# Minibinder variants against an Electrothrix DUF6869 domain-containing protein

The target is a DUF6869 domain-containing protein from Electrothrix.

Target sequence: MTDQELAEMFLREYDDVQKSRKTPRQAILYVDTLVNNDPQNALELLATIIDSCKNNKELAYVAAGPLENLFVYHGYAIIDKIKEKADCSEKLQLALSGVWLDEDEDTIFFRWRELLELYKFVGDNPRQALRAAEFHTND

Starting binder sequence: FRLFEILRASAQSGNIMSLDNGIRQAKRLVKVKRENPEEVSESDVREAIEIIEEIIEKLKSKSPKLAEKGQAVLADLKALLA

Backbone model:
Amino acid sequence: MTDQELAEMFLREYDDVQKSRKTPRQAILYVDTLVNNDPQNALELLATIIDSCKNNKELAYVAAGPLENLFVYHGYAIIDKIKEKADCSEKLQLALSGVWLDEDEDTIFFRWRELLELYKFVGDNPRQALRAAEFHTND
Amino acid sequence: FRLFEILRASAQSGNIMSLDNGIRQAKRLVKVKRENPEEVSESDVREAIEIIEEIIEKLKSKSPKLAEKGQAVLADLKALLA
Repeated sequence: MTDQELAEMFLREYDDVQKSRKTPRQAILYVDTLVNNDPQNALELLATIIDSCKNNKELAYVAAGPLENLFVYHGYAIIDKIKEKADCSEKLQLALSGVWLDEDEDTIFFRWRELLELYKFVGDNPRQALRAAEFHTND
Repeated sequence: FRLFEILRASAQSGNIMSLDNGIRQAKRLVKVKRENPEEVSESDVREAIEIIEEIIEKLKSKSPKLAEKGQAVLADLKALLA
């Protein structure tokens, strides 16, 4: 299954979860496994998922869920690659503003703050950052 | 509200990473309620309490340390209603 097909399945499964419909969660669980075990490939897939997001709700879900987990558990391993991809993706820059890290708990916190400052997002309130996004919503 | 969507998904997970993420989202909800009370209703807080209790129950057998973290956030959520 291609990354594009996985991304579309992921977003369909998200919609099913949001609407309390039954779903096998195949793509959701695969992404969780990938973030945990293979962060480099998880980042590639997440970049594809982010590109496929149709609105800020989907983007916020990806940002606060698997993207945030990637920072928390593998931040130092992937931070340079995240910056490389974010330099070429406005949606990924916006998704970074939806990540929430805790200075006291997360050692990667200051590296994440540097990215937000670089891309001119104020990250104290993720709802406000995503609301200020230029990304059009569908619903 | 995007935080509830993530909280709901996290509570359904058996994965420790996802359960921890749910706790983190609830911690964010506490911060938002404290700083911008109009953005989070008391009904939102009550629903988050129910979800976090479910997460804690799943964590008790998997990670007592994370269950303890969940308990601290649960106390903060309940304090918002006092």

All structures and binding effects here are computed predictions, not experimental measurements.

## p.Arg24Ile

The first mutation is p.Arg24Ile, and predicted binding worsens sharply. In the starting design, our initial baseline, Arg24 on binder helix 2 forms salt bridges with target Glu68, Glu105 and Asp106 and hydrogen-bonds to the Trp100 backbone. Isoleucine's short hydrocarbon side chain can do neither, which probably explains why the variant cannot be placed reliably on the target.

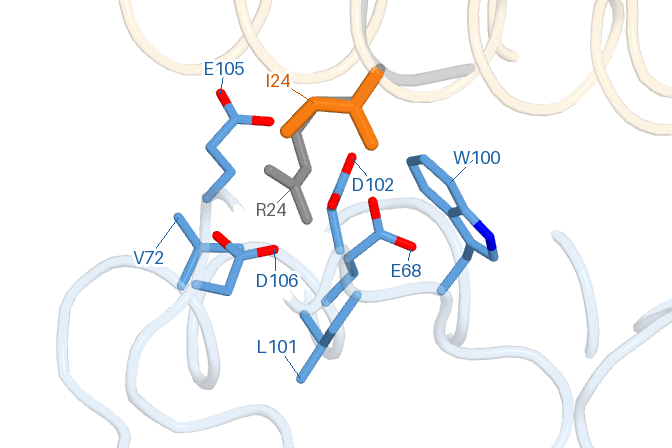
p.Arg24Ile overlaid on the earlier pose near target Glu68, Glu105 and Asp106, with the old side chain gray, the new one orange and target residues blue. Throughout, dashed lines are the polar contacts of just the one model drawn; some don't hold up in repeat predictions, and the text doesn't count them.

## p.Arg2Gln

Against the target, the p.Arg2Gln variant is predicted to perform on par with the baseline. Arg2, on binder helix 1, only grazes target Ala60, whereas Gln2 hydrogen-bonds to Tyr14 and the backbones of Ala133 and Glu134. The pose also moves: helix 1 gains contacts, while binder Gln25 loses its hydrogen bond to Glu68 and Lys27 loses Trp100 and Asp102. Gains and losses may cancel, and the baseline stays.

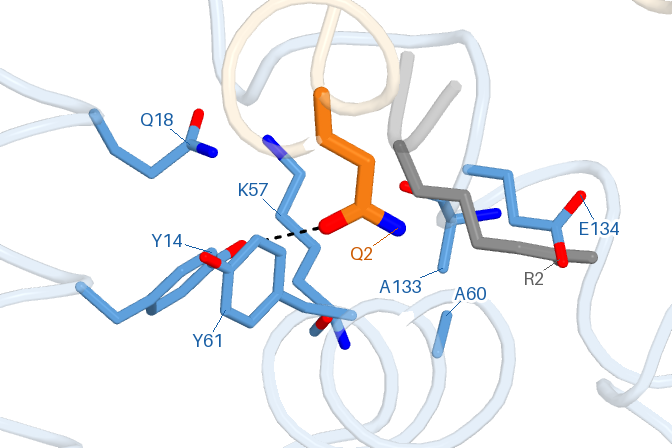
p.Arg2Gln with target Tyr14, Ala60, Ala133 and Glu134.

## p.Arg24Asn

Applied to the baseline, p.Arg24Asn strongly disfavors binding in the model, and again no dependable pose emerges. Asparagine can donate hydrogen bonds, but it is short and neutral. Polarity alone seems insufficient to replace arginine among the target's acidic side chains, so Arg24 stays.

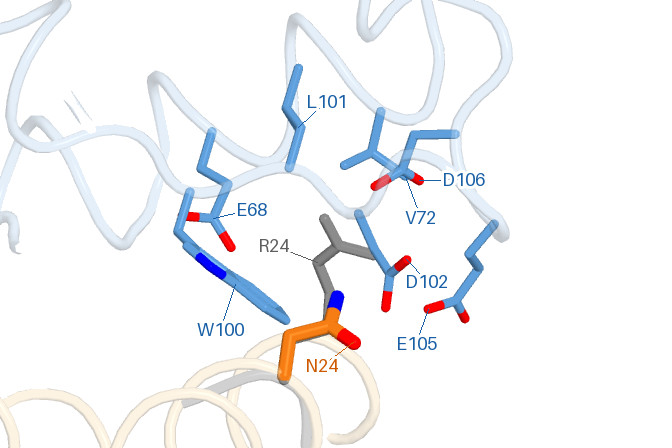
p.Arg24Asn overlaid on the earlier pose near target Glu68, Trp100, Glu105 and Asp106.

## p.Ala9Leu

When p.Ala9Leu is introduced into the baseline, predicted binding improves. Ala9, on binder helix 1, scarcely reaches target Arg25, while leucine nestles against Val17, Arg25, Ile28 and Tyr61. It likely fills a largely hydrophobic space that alanine's methyl group leaves open. Although binder Arg28 loses a hydrogen bond to the Gly98 backbone, this variant becomes the baseline.

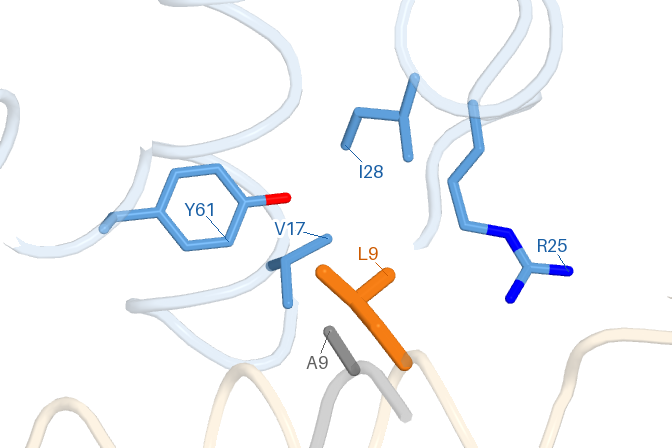
p.Ala9Leu with target Val17, Arg25, Ile28 and Tyr61.

## p.Asn15Thr

Against the baseline, the p.Asn15Thr variant ties on predicted affinity. In the loop between binder helices 1 and 2, asparagine brushes target Asp32 and Asn36, and threonine brushes only Asp32. The pose shifts, with binder Arg28 gaining a hydrogen bond to the Trp100 backbone and Phe1 leaving Phe135. The baseline is unchanged.

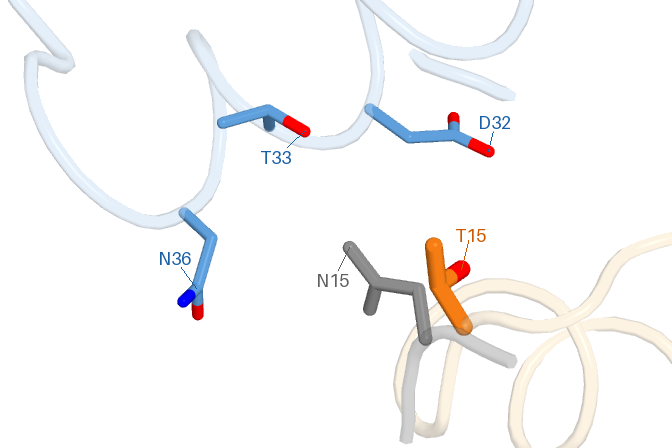
p.Asn15Thr with target Asp32, Thr33 and Asn36.

## p.Arg2Gln and p.Asn15Thr

Next come p.Arg2Gln and p.Asn15Thr together, and predicted binding improves. Arg2, which in this baseline lies against target Glu134 and shares a backbone hydrogen bond with it, gives way to a glutamine resting on Ala60. Thr15 again only skims Asp32. Elsewhere, binder Arg28 gains a salt bridge to Asp102 and a hydrogen bond to the Trp100 backbone.

Each mutation was neutral alone, although p.Arg2Gln was tested before Leu9 was present, so the gain cannot be assigned to either. Both are carried forward.

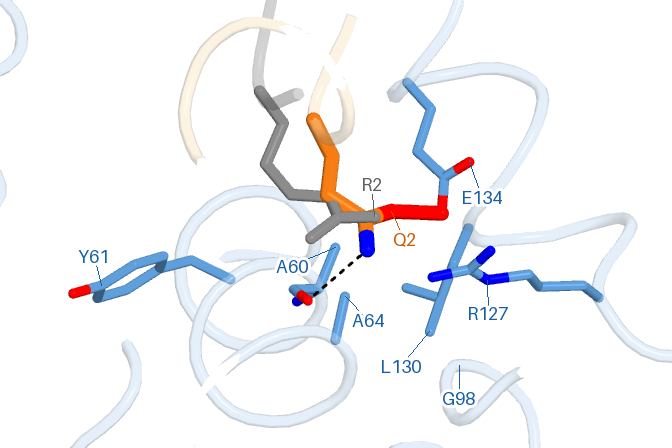
The p.Arg2Gln site of the double variant, with target Ala60, Tyr61 and Glu134.

## p.Lys27Gly

The p.Lys27Gly variant is predicted to perform worse than the baseline. Lys27, on binder helix 2, forms salt bridges with Asp102 and Glu105 in a target loop, whereas glycine makes no lasting contact. Binder Arg28 also trades Asp102 for Glu68. Losing the charge is a likely cause, and glycine's flexibility may weaken the helix too. Lys27 stays.

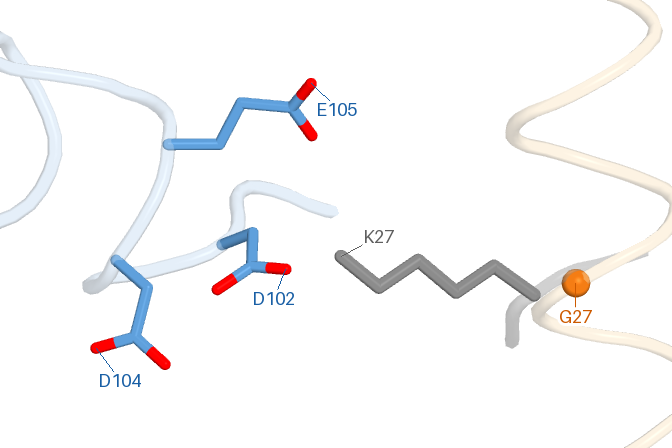
p.Lys27Gly with target Asp102, Asp104 and Glu105.

## p.Gln2Ser

Applied to the baseline, p.Gln2Ser is binding-neutral in the model. Glutamine's contact with target Ala60 is replaced by a faint one with Glu134. Binder Glu5 leaves Tyr14, and Arg28 gains a salt bridge to Glu68. Position 2 apparently tolerates a smaller neutral side chain, but Gln2 remains in the baseline.

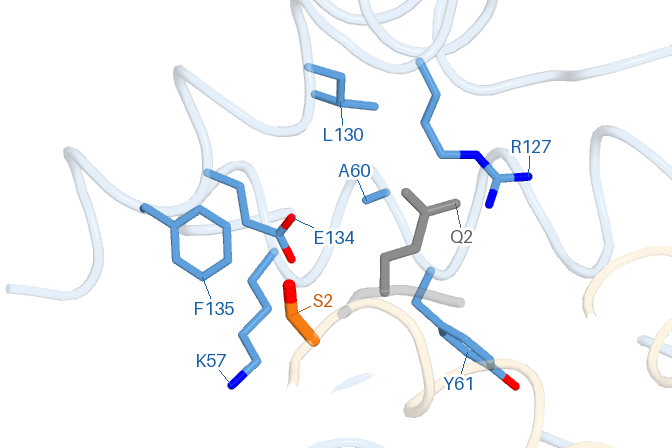
p.Gln2Ser with target Lys57, Ala60 and Glu134.

## p.Ser13Leu

When p.Ser13Leu is introduced, predicted binding improves. Ser13 sits one helical turn beyond binder Leu9 and makes only glancing contact with target Asp32. Leucine settles against Ile28 and Leu29, extending the hydrophobic face of helix 1. Burying this surface plausibly outweighs the contacts lost elsewhere, including those from binder Ser18 to Asp32 and from Arg28 to Asp102. Leu13 joins the baseline.

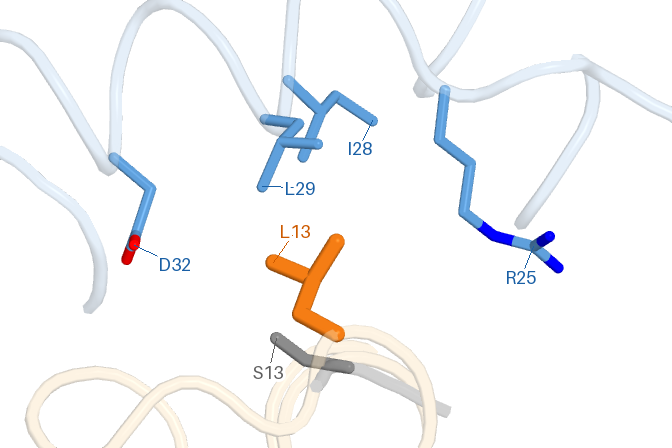
p.Ser13Leu with target Ile28, Leu29 and Asp32.

## p.Met17Trp and p.Asn21Val

Against the baseline, the variant combining p.Met17Trp and p.Asn21Val loses heavily on predicted affinity. Both sites are on binder helix 2. Flexible Met17 fits among target Asp32, Val35, Asn36, Asn69 and Tyr73, while tryptophan retains only a marginal contact with Asp32. Valine still touches Asn69 but lacks the hydrogen bonds that Asn21 makes to Asn69 and the Ala64 backbone.

A poorly fitting ring, the missing hydrogen bonds or both could be responsible, since neither mutation is tested alone. Neither is kept.

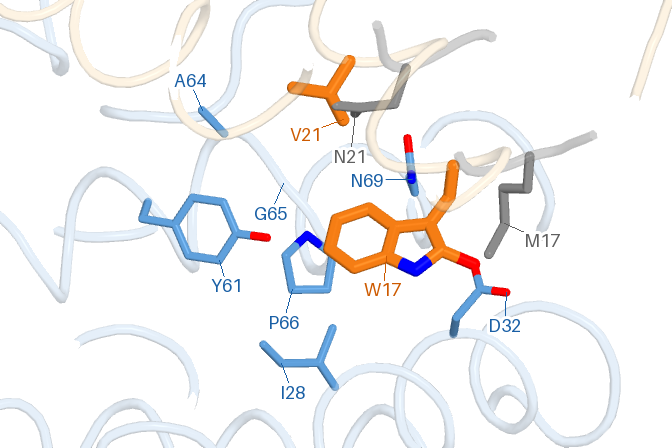
p.Met17Trp and p.Asn21Val with target Asp32, Ala64 and Asn69.

## p.Ser61Thr

With p.Ser61Thr, predicted binding holds. Neither serine nor threonine at this position on binder helix 3 has a persistent contact with the target, so it makes sense that an extra methyl group matters little. The baseline keeps Ser61.

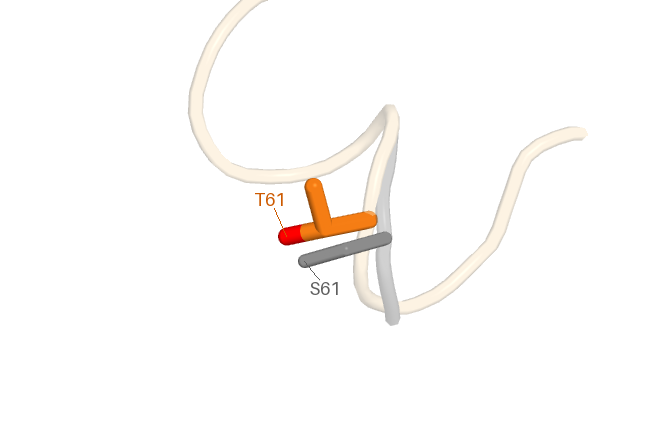
p.Ser61Thr, with no target residue near enough to draw.

## p.Arg24Phe

Against the target, the p.Arg24Phe variant is predicted to perform far worse than the baseline, and its placement is unreliable. Here Arg24 pairs with target Glu68 and Asp106 and hydrogen-bonds to the Trp100 backbone. Phenylalanine has bulk but no charge or side-chain donor. Alongside isoleucine and asparagine, it suggests that this site needs a long, positively charged side chain. Arg24 is retained.

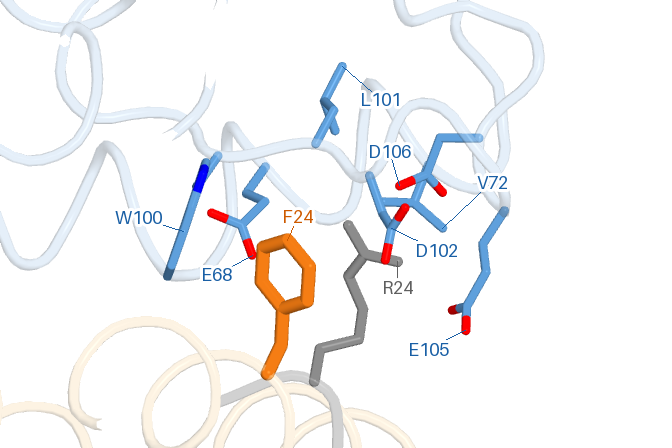
p.Arg24Phe with target Glu68, Val72, Trp100 and Asp106.

## p.Lys27Gln

Applied to the baseline, p.Lys27Gln disfavors binding in the model. The salt bridges to target Asp102 and Glu105 shrink to a slight touch on Glu105. Other contacts rearrange, with binder Glu5 gaining Gln18 and Lys31 leaving Trp100. Glutamine is polar and suits a helix, so this result points more toward lost charge than toward glycine's flexibility. Lys27 stays.

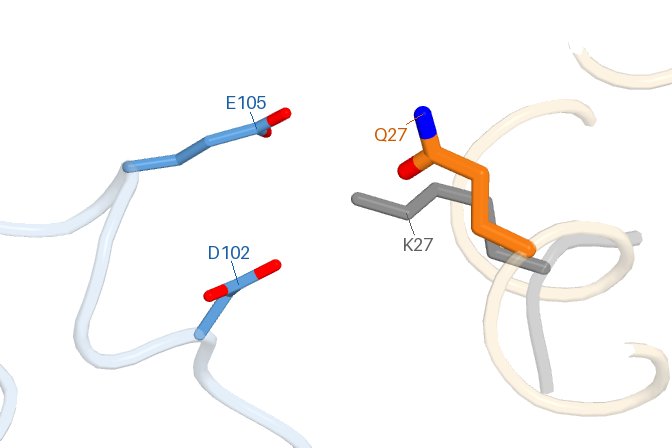
p.Lys27Gln with target Asp102 and Glu105.

## p.Leu7Met

When p.Leu7Met is introduced into the baseline, predicted binding improves. Neither residue at this helix 1 position steadily touches the target, and binder Ile6 and Glu39 actually lose their contacts with target Ala64 and Arg131, respectively. The contacts do not explain the gain. Met7 is carried forward.

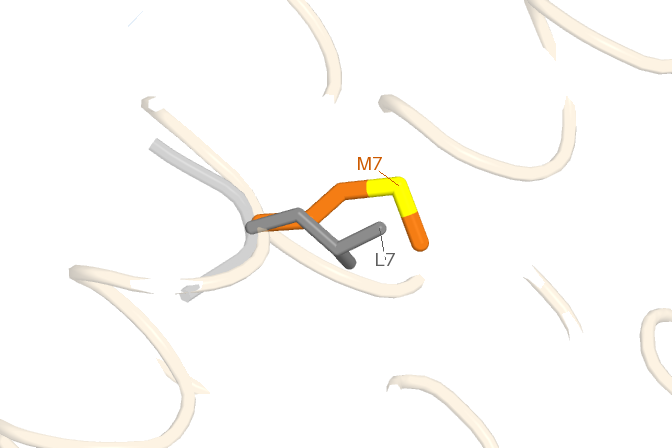
p.Leu7Met, with no target residue near enough to draw.

## p.Gln2Glu

Against the baseline, the p.Gln2Glu variant loses on predicted affinity. Gln2 now lies along target Lys57 and hydrogen-bonds to its backbone and to Tyr14. Glutamate exchanges these contacts for a salt bridge with Arg131, and binder Leu9 picks up Tyr14.

Serine was tolerated earlier, so the loss of glutamine may not be the whole explanation. A negative charge could be costly to desolvate, or unwelcome near target Glu134. Gln2 is kept.

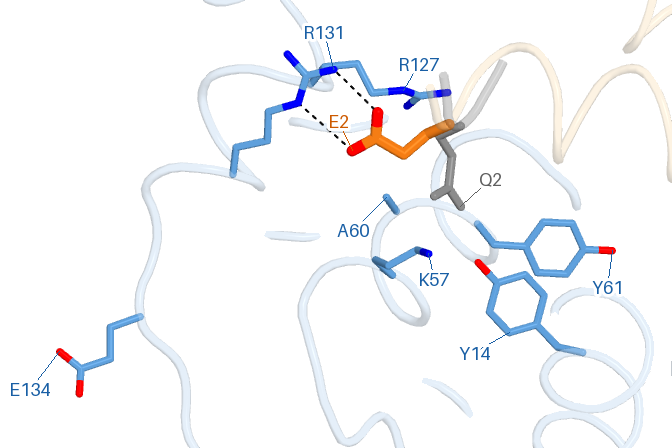
p.Gln2Glu with target Tyr14, Lys57, Arg131 and Glu134.

## p.Leu9Trp

For p.Leu9Trp, predicted binding worsens. Tryptophan preserves leucine's contacts with target Val17, Ile28 and Tyr61 and adds Tyr14, so lost contacts do not account for the result. With both alanine and tryptophan faring worse than leucine, the site may have a preferred size that the rigid indole ring exceeds. Leu9 remains.

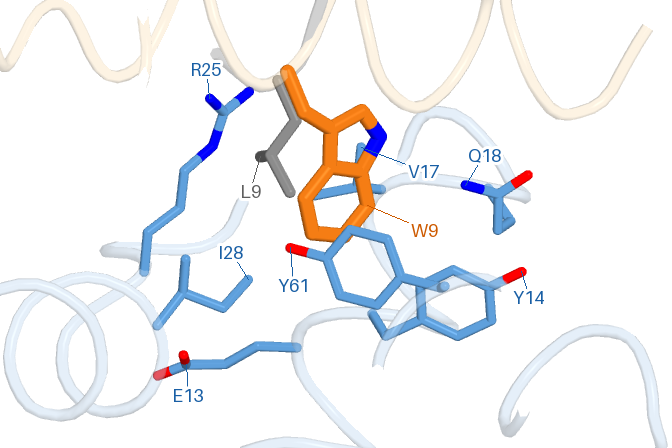
p.Leu9Trp with target Tyr14, Val17, Ile28 and Tyr61.

## p.Lys27Tyr

The p.Lys27Tyr variant is predicted to perform worse than the baseline. Tyrosine finds no stable partner in place of lysine's salt bridges to target Asp102 and Glu105, and binder Lys69, on helix 4, also loses Glu105. Glycine, glutamine and tyrosine differ greatly in size but are all neutral, making lost charge the simplest shared explanation. The baseline is unchanged.

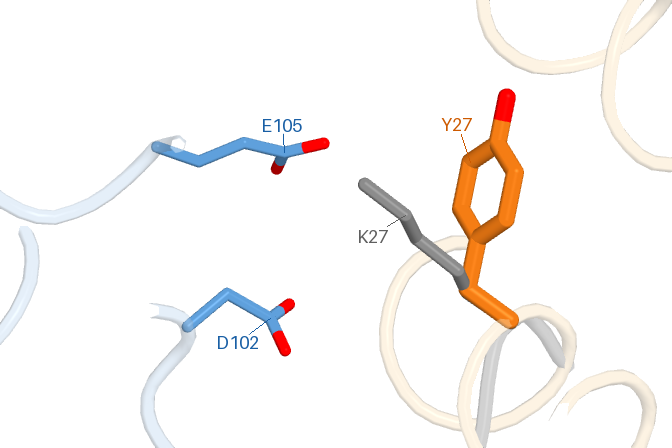
p.Lys27Tyr with target Asp102 and Glu105.

## The resulting design

The best design overall carries p.Arg2Gln, p.Leu7Met, p.Ala9Leu, p.Ser13Leu and p.Asn15Thr. It is predicted to bind far better than the starting design, with a confidently modelled interface.

Final binder sequence: FQLFEIMRLSAQLGTIMSLDNGIRQAKRLVKVKRENPEEVSESDVREAIEIIEEIIEKLKSKSPKLAEKGQAVLADLKALLA

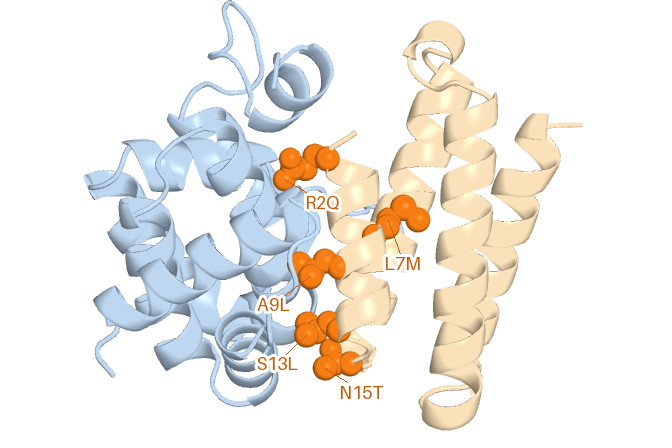
The final complex, with the target pale blue, the binder pale orange and side chains that differ from the start as orange spheres.

## What this target wants from a binder

The predictions favor positive charge on helix 2, facing the target's acidic residues. Binder Arg24 reaches Glu68, Asp106 and the Trp100 backbone, and is the most sensitive position tested alone. Lys27 pairs with Asp102 and Glu105, with Lys69 also engaging Glu105. Every neutral replacement tried at 24 or 27 lowers predicted binding.

On helix 1, they favor medium-sized aliphatic side chains: Leu9 against target Val17, Ile28 and Tyr61, and Leu13 against Ile28 and Leu29. Binder Met17 against Val35 and Tyr73, and Asn21 hydrogen-bonded to Asn69 and the Ala64 backbone, look worth preserving, though the evidence covers only their joint replacement.

Binder position 2 accepts neutral, polar glutamine or serine. Thr15, which ends up hydrogen-bonded to target Asp32, helps only in combination with Gln2, and Met7 is favored for reasons the contacts do not reveal.

The predictions argue against removing the charge at 24 or 27, placing tryptophan at 9 or glutamate at 2, and combining Trp17 with Val21. An added contact is not enough to justify a mutation, since the side chain's size and charge also need to suit its surroundings.